# Reading the interface of a minibinder and a VOC domain-containing protein

The target, a VOC domain-containing protein: MILGVDHVQITIPKGAEEEGKSFYCDILGLKEVEKPDSLKGRGGFWLEAGSLQVHVGTEEGFDRLSTKAHVAYQVEDISFWRDRLSENKIEIFDSVPIPGFERFEFRDPFGNRVEMIQEIK

The starting minibinder, 66 residues long: SREERVRRLAEQLRPLLAQAEADGDLDVAYVLRRALAFAEEGDPEGFFFSYRVYRNIVKARAEEQQ

Co-folded model of the target and the binder:
Amino acid sequence: MILGVDHVQITIPKGAEEEGKSFYCDILGLKEVEKPDSLKGRGGFWLEAGSLQVHVGTEEGFDRLSTKAHVAYQVEDISFWRDRLSENKIEIFDSVPIPGFERFEFRDPFGNRVEMIQEIK
Amino acid sequence: SREERVRRLAEQLRPLLAQAEADGDLDVAYVLRRALAFAEEGDPEGFFFSYRVYRNIVKARAEEQQ
């Protein structure tokens, strides 16, 4: 029986870790968690997002603009996030509506497609 | 001034972007386009963030060859 999702993996260019942490930790507010010693030295960093982890690896030559693949983060106050991203000059794209939800997408500094979503209650 | 520094650096980055696009260097091309877009909007903070990403990509590549 599959119990759930333990983590998701995304990638950034090799060498971009410092700026990746600045974006995901300082702007998006995710918490960095320590990688196991056996995986240190491979580049990248790990984040906590609620009960899941987001593993940020590095790779070269990935075409981030040609894929639909992305992470969707559940948020408590989507209006707050619209404002915060706008304050940081991040362009927001509205997605096709899902009934019962508000959501939008944007690109991280490396071109990864990112979604934020909130259930209307 | 920071605006003058951004303008001068942006002029240096334009041929680097053209080369990255010709080489199919997707990582460098994306971050240079982003830096140049911030320069055009007059946003030094956004420009320097993307410029640092570019610099760190290049630095990491140089270090892997040593």

The site on the target includes the loop of Pro109, Phe110 and Gly111, the stretch from Glu60 to Leu65, and Pro13, Lys14, Glu19 and Lys89. The binder meets it mainly with helices 2 and 3. Every structure and every effect on binding here is computed by a predictive model, not measured.

Each variant makes one or two swaps in the working design, meaning the best binder so far, and is compared with it.

## Helices 2 and 3 against the target's Pro109 loop and Glu19

Would you agree that Y30F/V31Y makes a better binder? The prediction disagrees: it binds far worse. The binder's Tyr30, on helix 2, lies against target Leu65, Pro109, Phe110 and Gly111, while its neighbour Val31 only grazes Pro109. The variant cannot be placed reliably on the target. The lost hydroxyl, the added bulk at position 31, or both could be responsible.

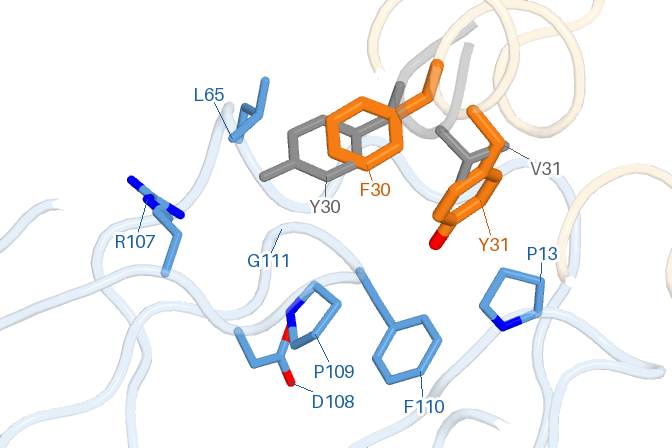
Y30F/V31Y near target Pro13, Leu65, Pro109 and Phe110, with old side chains gray, new ones orange and target residues blue. Throughout, dashed lines are the polar contacts of just the one model drawn; the text goes by what most predictions agree on, which may be fewer bonds.

Could Y30M weaken the interaction? Yes, predicted binding falls sharply. Methionine keeps the tyrosine's contact with target Phe110 but loses Leu65, Pro109 and Gly111. A new hydrogen bond from binder Arg34 to the target's Pro109 backbone does not make up the difference. A flexible hydrophobic chain seems a poor substitute for a broad ring here.

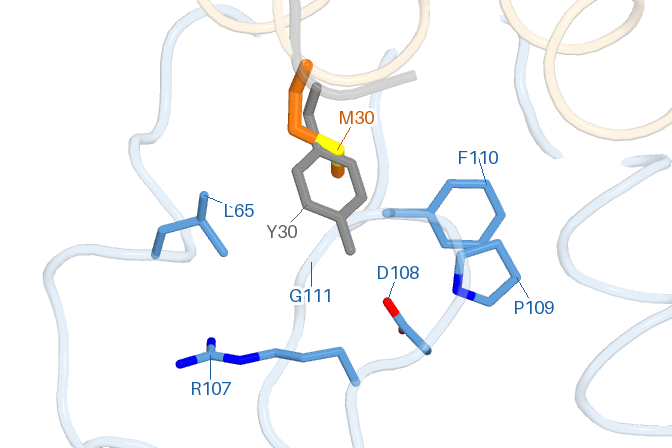
Y30M beside target Leu65 and the stretch from Arg107 to Gly111.

A colleague thinks N56L binds more poorly than the working design; is that so? Yes, it is predicted to bind far more poorly. The binder's Asn56, on helix 3, hydrogen-bonds to target Glu19, and with leucine no dependable binding arrangement emerges. Leucine's side chain cannot donate that bond, so it probably leaves a carboxylate facing a greasy group.

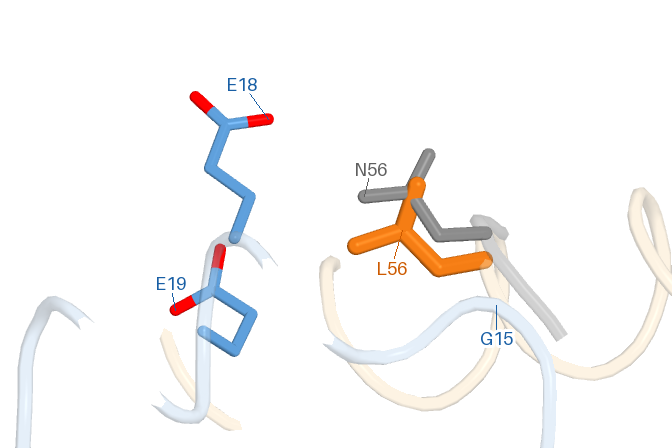
N56L with target Gly15, Glu18 and Glu19.

Does Y30N/I57T favour binding or disfavour it? It strongly disfavours it in the model. Small polar residues replace both the binder's ring at the target's Pro109 loop and its Ile57, which rests on target Pro13 from helix 3. The complex becomes uncertain, plausibly through loss of nonpolar surface, though neither swap can be singled out.

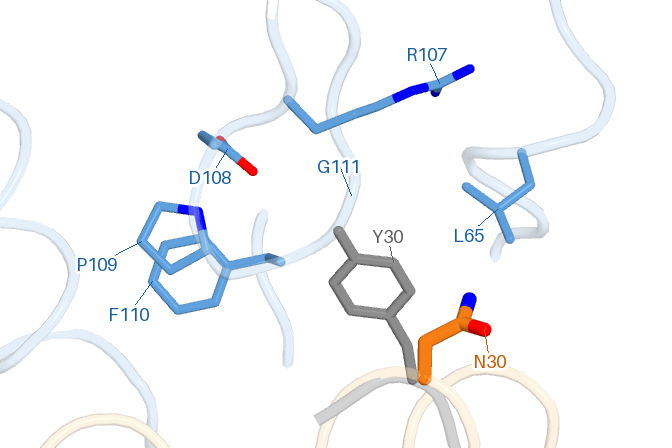
Y30N, laid onto the earlier design's pose, with target Leu65, Pro109, Phe110 and Gly111.

How would you rate F49L as a change to the binder? Very harmful, by the prediction. On helix 3, Phe49 spans target Glu19 and Pro109, whereas leucine touches only Glu19. Hydrophobic character alone appears insufficient without the ring's reach and flat face, which suit packing against proline.

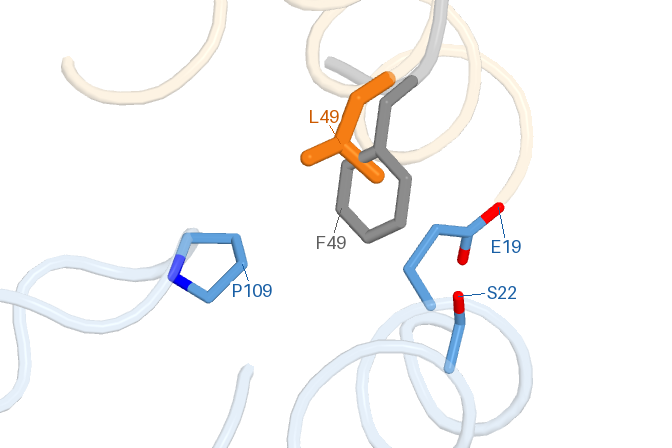
F49L with target Glu19, Ser22 and Pro109.

## Around the target's Pro13 and its charged neighbours

Is it fair to claim that E64Q improves the binder? No, computed binding is about equal. Near the end of helix 3, Glu64 forms a salt bridge with target Lys14 but also sits close to the negative charge of target Glu60. Neutral glutamine only brushes them, so removing an attraction and a repulsion may cancel out. The working design keeps Glu64.

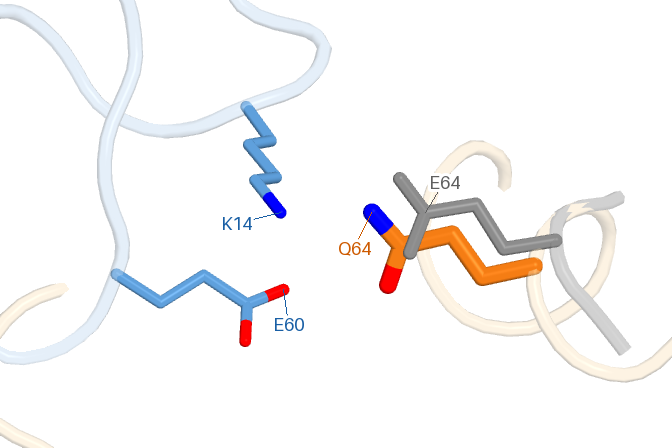
E64Q with target Lys14 and Glu60.

Might D27S loosen the binder's hold? Yes, it is expected to weaken it. Asp27, on helix 2, touches target Pro13, hydrogen-bonds to the Gly61 backbone and forms a salt bridge with Arg64. Serine keeps Pro13 and hydrogen-bonds to Arg64, but loses the backbone bond and the charge pairing, which probably explains the decline. Elsewhere, binder Ala60 meets target Lys14, binder Arg61 pairs with target Glu60, and the repulsion at binder Glu64 disappears, all without offsetting the loss.

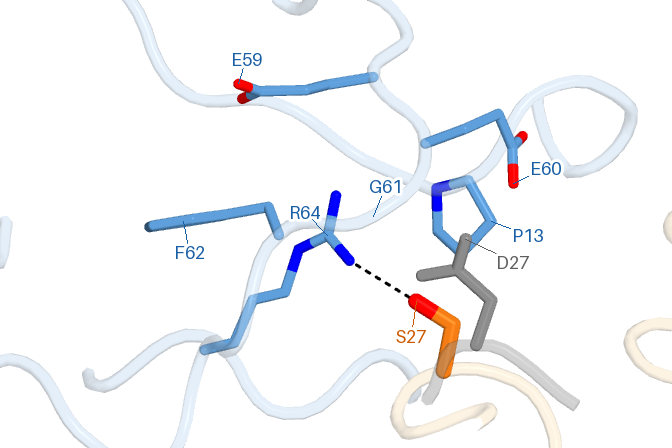
D27S with target Pro13, Glu60, Gly61 and Arg64.

Is a colleague justified in suspecting that V53I/I57W binds less well? Yes, the modelled loss is large. On helix 3, Val53 fits against target Glu19 and Phe110, and Ile57 against target Pro13. Both swaps add bulk, and the variant finds no convincing position. Crowding is a reasonable guess, but it could arise at either place.

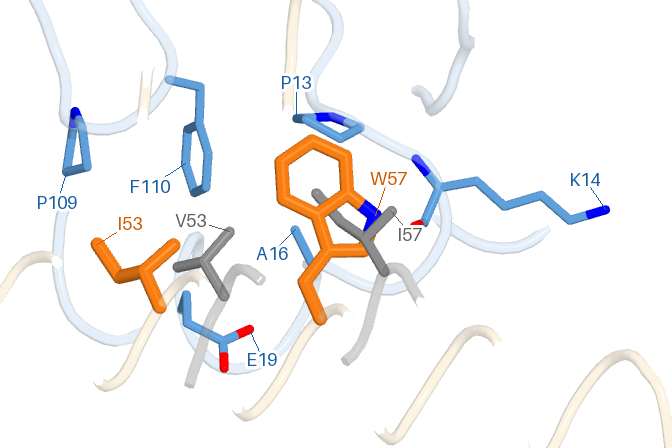
V53I/I57W with target Pro13, Lys14, Glu19 and Phe110.

Does R52W help binding or hinder it? Neither, the prediction suggests. Arg52, on helix 3, makes only glancing contact with target Glu19, and tryptophan does the same. The large ring apparently finds nothing more to hold, and the swap is not kept.

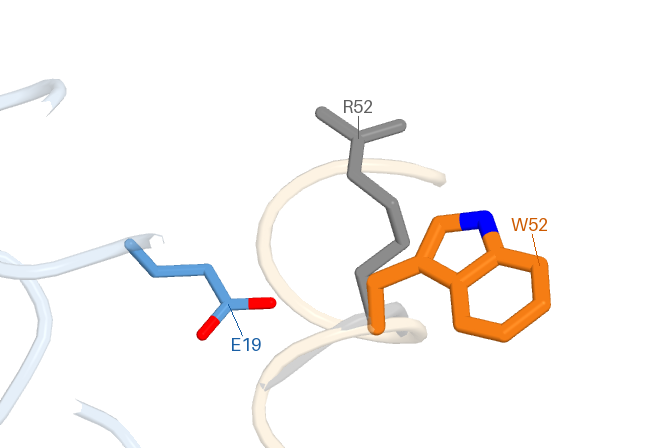
R52W beside target Glu19.

## Along helix 2 and the loop beyond it

What rating would you give L26S/D27Y? Severely harmful, as computed. The binder's Leu26 leans on target Asp63, next to the pairing of binder Asp27 with target Arg64. Serine cuts back the packing surface, while tyrosine replaces a compact negative charge with a bulky neutral ring. Either could explain why no trustworthy complex results.

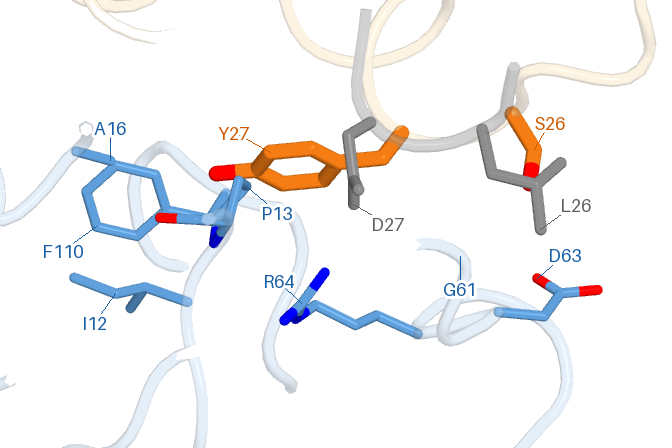
L26S/D27Y, laid onto the earlier design's pose, with target Pro13, Gly61, Asp63 and Arg64.

Would you accept the claim that Y30H/R34E binds better? The model rejects it, predicting far weaker binding. Histidine touches target Phe110 and hydrogen-bonds to the backbone of Pro109 and Gly111, but lacks the tyrosine's contact with Leu65. A turn along helix 2, Arg34 lies on target Pro109, whereas glutamate makes no lasting contact. The new hydrogen bonds apparently cannot repay the packing lost across the pair.

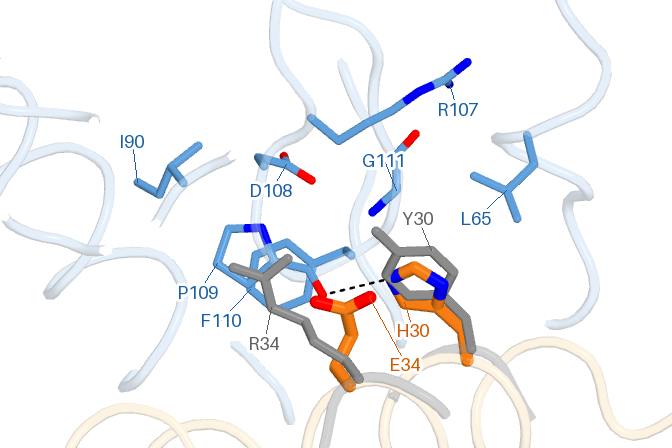
Y30H/R34E with target Leu65, Ile90 and Arg107 to Gly111.

Could A37N weaken the interaction? That is unlikely; it is predicted to strengthen it, and Asn37 enters the working design. Neither alanine nor the more polar asparagine at this helix 2 position touches the target consistently, so the contacts do not explain the gain.

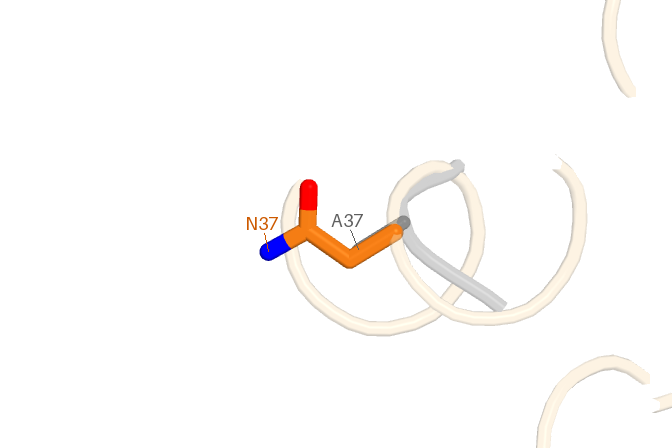
A37N, with no target residue close enough to be drawn.

Is it true, as a colleague thinks, that E41Q makes a poorer binder? No, modelled binding is comparable. Glu41, on helix 2, has no stable partner on the target, and glutamine merely skims target Lys89. The charge seems to matter little here, and the working design retains Glu41.

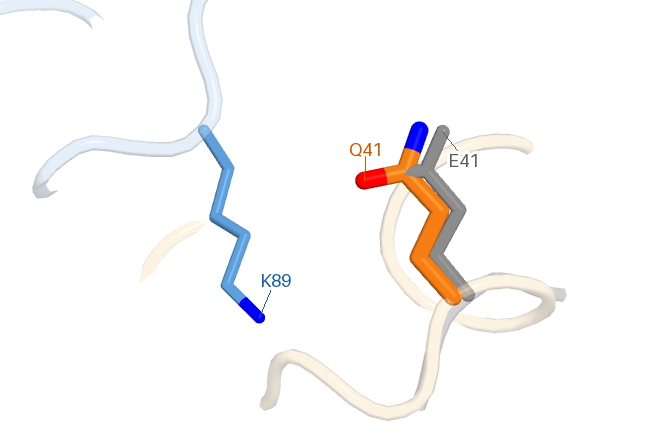
E41Q beside target Lys89.

Is Y30N/R34N favourable or unfavourable for binding? Highly unfavourable, according to the prediction. The binder's Tyr30 and Arg34 both cover target Pro109, and with short amides in their place the model cannot settle on a complex. Uncovering that loop is the likely cause.

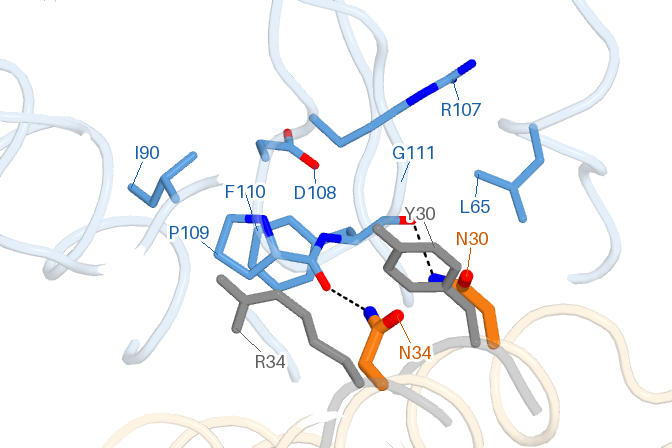
Y30N/R34N with target Leu65, Ile90, Pro109 and Phe110.

How does Y30Q/D43W rate as a modification? It is expected to be very harmful. Of the tyrosine's partners on the target, glutamine retains only Phe110. In the binder's loop, tryptophan settles against target Lys89, which Asp43 hardly reaches in the working design. The pattern at position 30 resembles Y30M, suggesting the same problem, although the tryptophan's own effect is unknown.

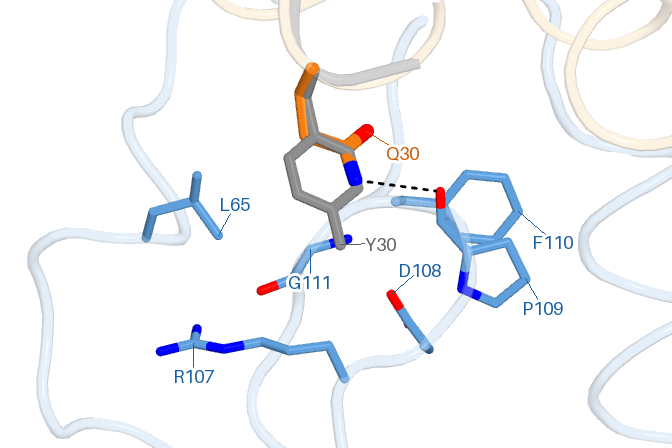
Y30Q with target Leu65, Pro109, Phe110 and Gly111.

Do you agree that R34N alone gives a better binder? The prediction says it binds worse. Arginine rests against target Pro109, while asparagine hydrogen-bonds to that residue's backbone instead. The long arginine side chain may be worth more as a packing surface than a bond that must compete with water.

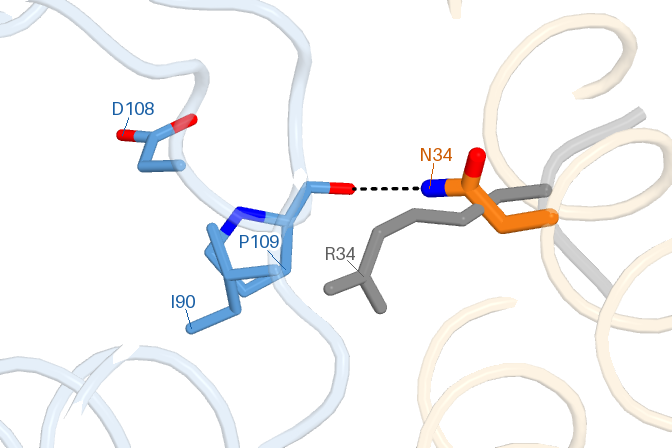
R34N with target Ile90, Asp108 and Pro109.

## Both helices, from the target's Gly61 loop to Lys89

Could L26V/N56S cost the binder some affinity? Probably not; predicted binding improves, and both swaps join A37N in the working design. On helix 2, Leu26 touches only target Asp63, whereas valine lies along Gly61, Phe62 and Asp63. On helix 3, serine preserves the asparagine's hydrogen bond to target Glu19. A snugger fit of the compact valine is a plausible reason, but neither swap is tested alone, so the credit belongs to the pair.

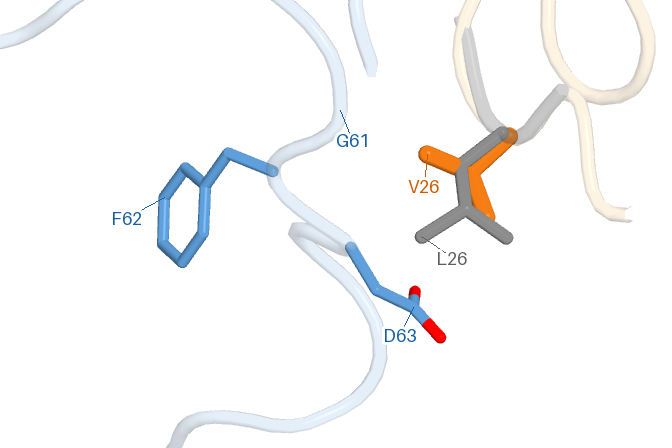
L26V with target Gly61, Phe62 and Asp63.

Would you side with a colleague who expects R34N/G46Q to bind more weakly? The model does, ranking it worse. Asparagine scarcely reaches target Pro109, where the arginine rests. On helix 3, Gly46 has no regular contact, while glutamine hydrogen-bonds to the target's Asn88 backbone and meets Lys89; binder Asp43 meanwhile loses its contact with that lysine. Since R34N also fares worse alone, it probably contributes here, and G46Q does not rescue it.

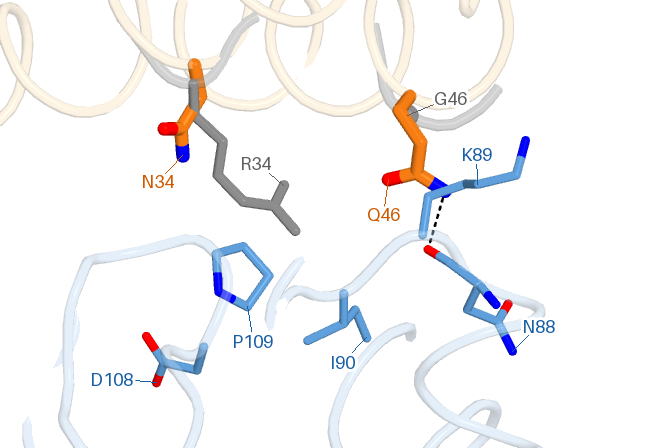
R34N/G46Q with target Asn88, Lys89, Ile90 and Pro109.

Does D27K/V31M work for binding or against it? Heavily against it, in the prediction, and the binder's placement becomes unreliable. Lysine puts a positive charge where binder Asp27 pairs with target Arg64, and methionine lengthens a side chain that only grazes target Pro109. Charge repulsion would fit the decline seen with D27S, though crowding at position 31 may also play a part.

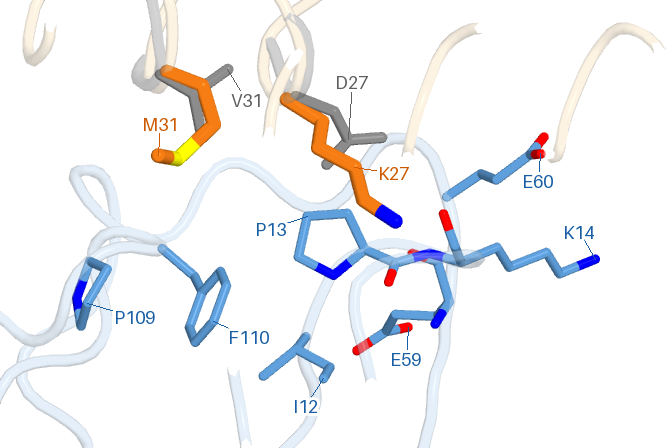
D27K/V31M, laid onto the earlier design's pose, with target Pro13, Lys14, Glu60, Pro109 and Phe110.

## The whole interface

The best design carries L26V/A37N/N56S and is predicted to bind far better than the start, with a confidently modelled interface.

Its sequence is: SREERVRRLAEQLRPLLAQAEADGDVDVAYVLRRALNFAEEGDPEGFFFSYRVYRSIVKARAEEQQ

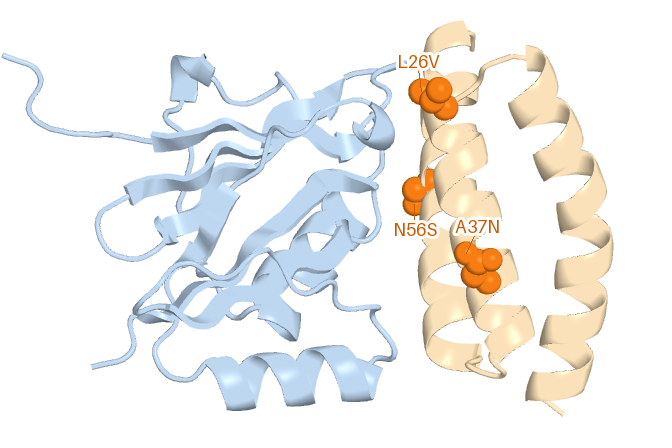
The whole final complex, with the target pale blue, the binder pale orange and the side chains that differ from the start as orange spheres.

The predictions favour a binder that covers the target's Pro109 loop with broad side chains: tyrosine at position 30, phenylalanine at 49 and a long arginine at 34. They also favour a negative charge at binder position 27, where aspartate engages target Arg64 and the Gly61 backbone, and a small hydrogen-bond donor at 56, facing target Glu19. In the best design, binder Arg52 also forms a salt bridge with that glutamate, and binder Phe38 and Asp43 rest on target Lys89.

Compact hydrophobic residues complete the fit: binder Val26 along the target's Gly61 loop, binder Val53 against target Glu19 and Phe110, and binder Ile57 on target Pro13. The evidence for these comes from paired swaps only. The binder's Asn37 is favoured for reasons the contacts leave open, while positions 41, 52 and 64 tolerate the swaps tried.

The predictions argue against giving up the binder's rings at 30 and 49, shortening its Arg34, removing or reversing the charge at 27, or placing leucine at 56. Extra bulk at 31, 53 or 57 also deserves caution, though it is never tested alone. Around the target's Pro109, they favour keeping close packing over trading it for a new hydrogen bond.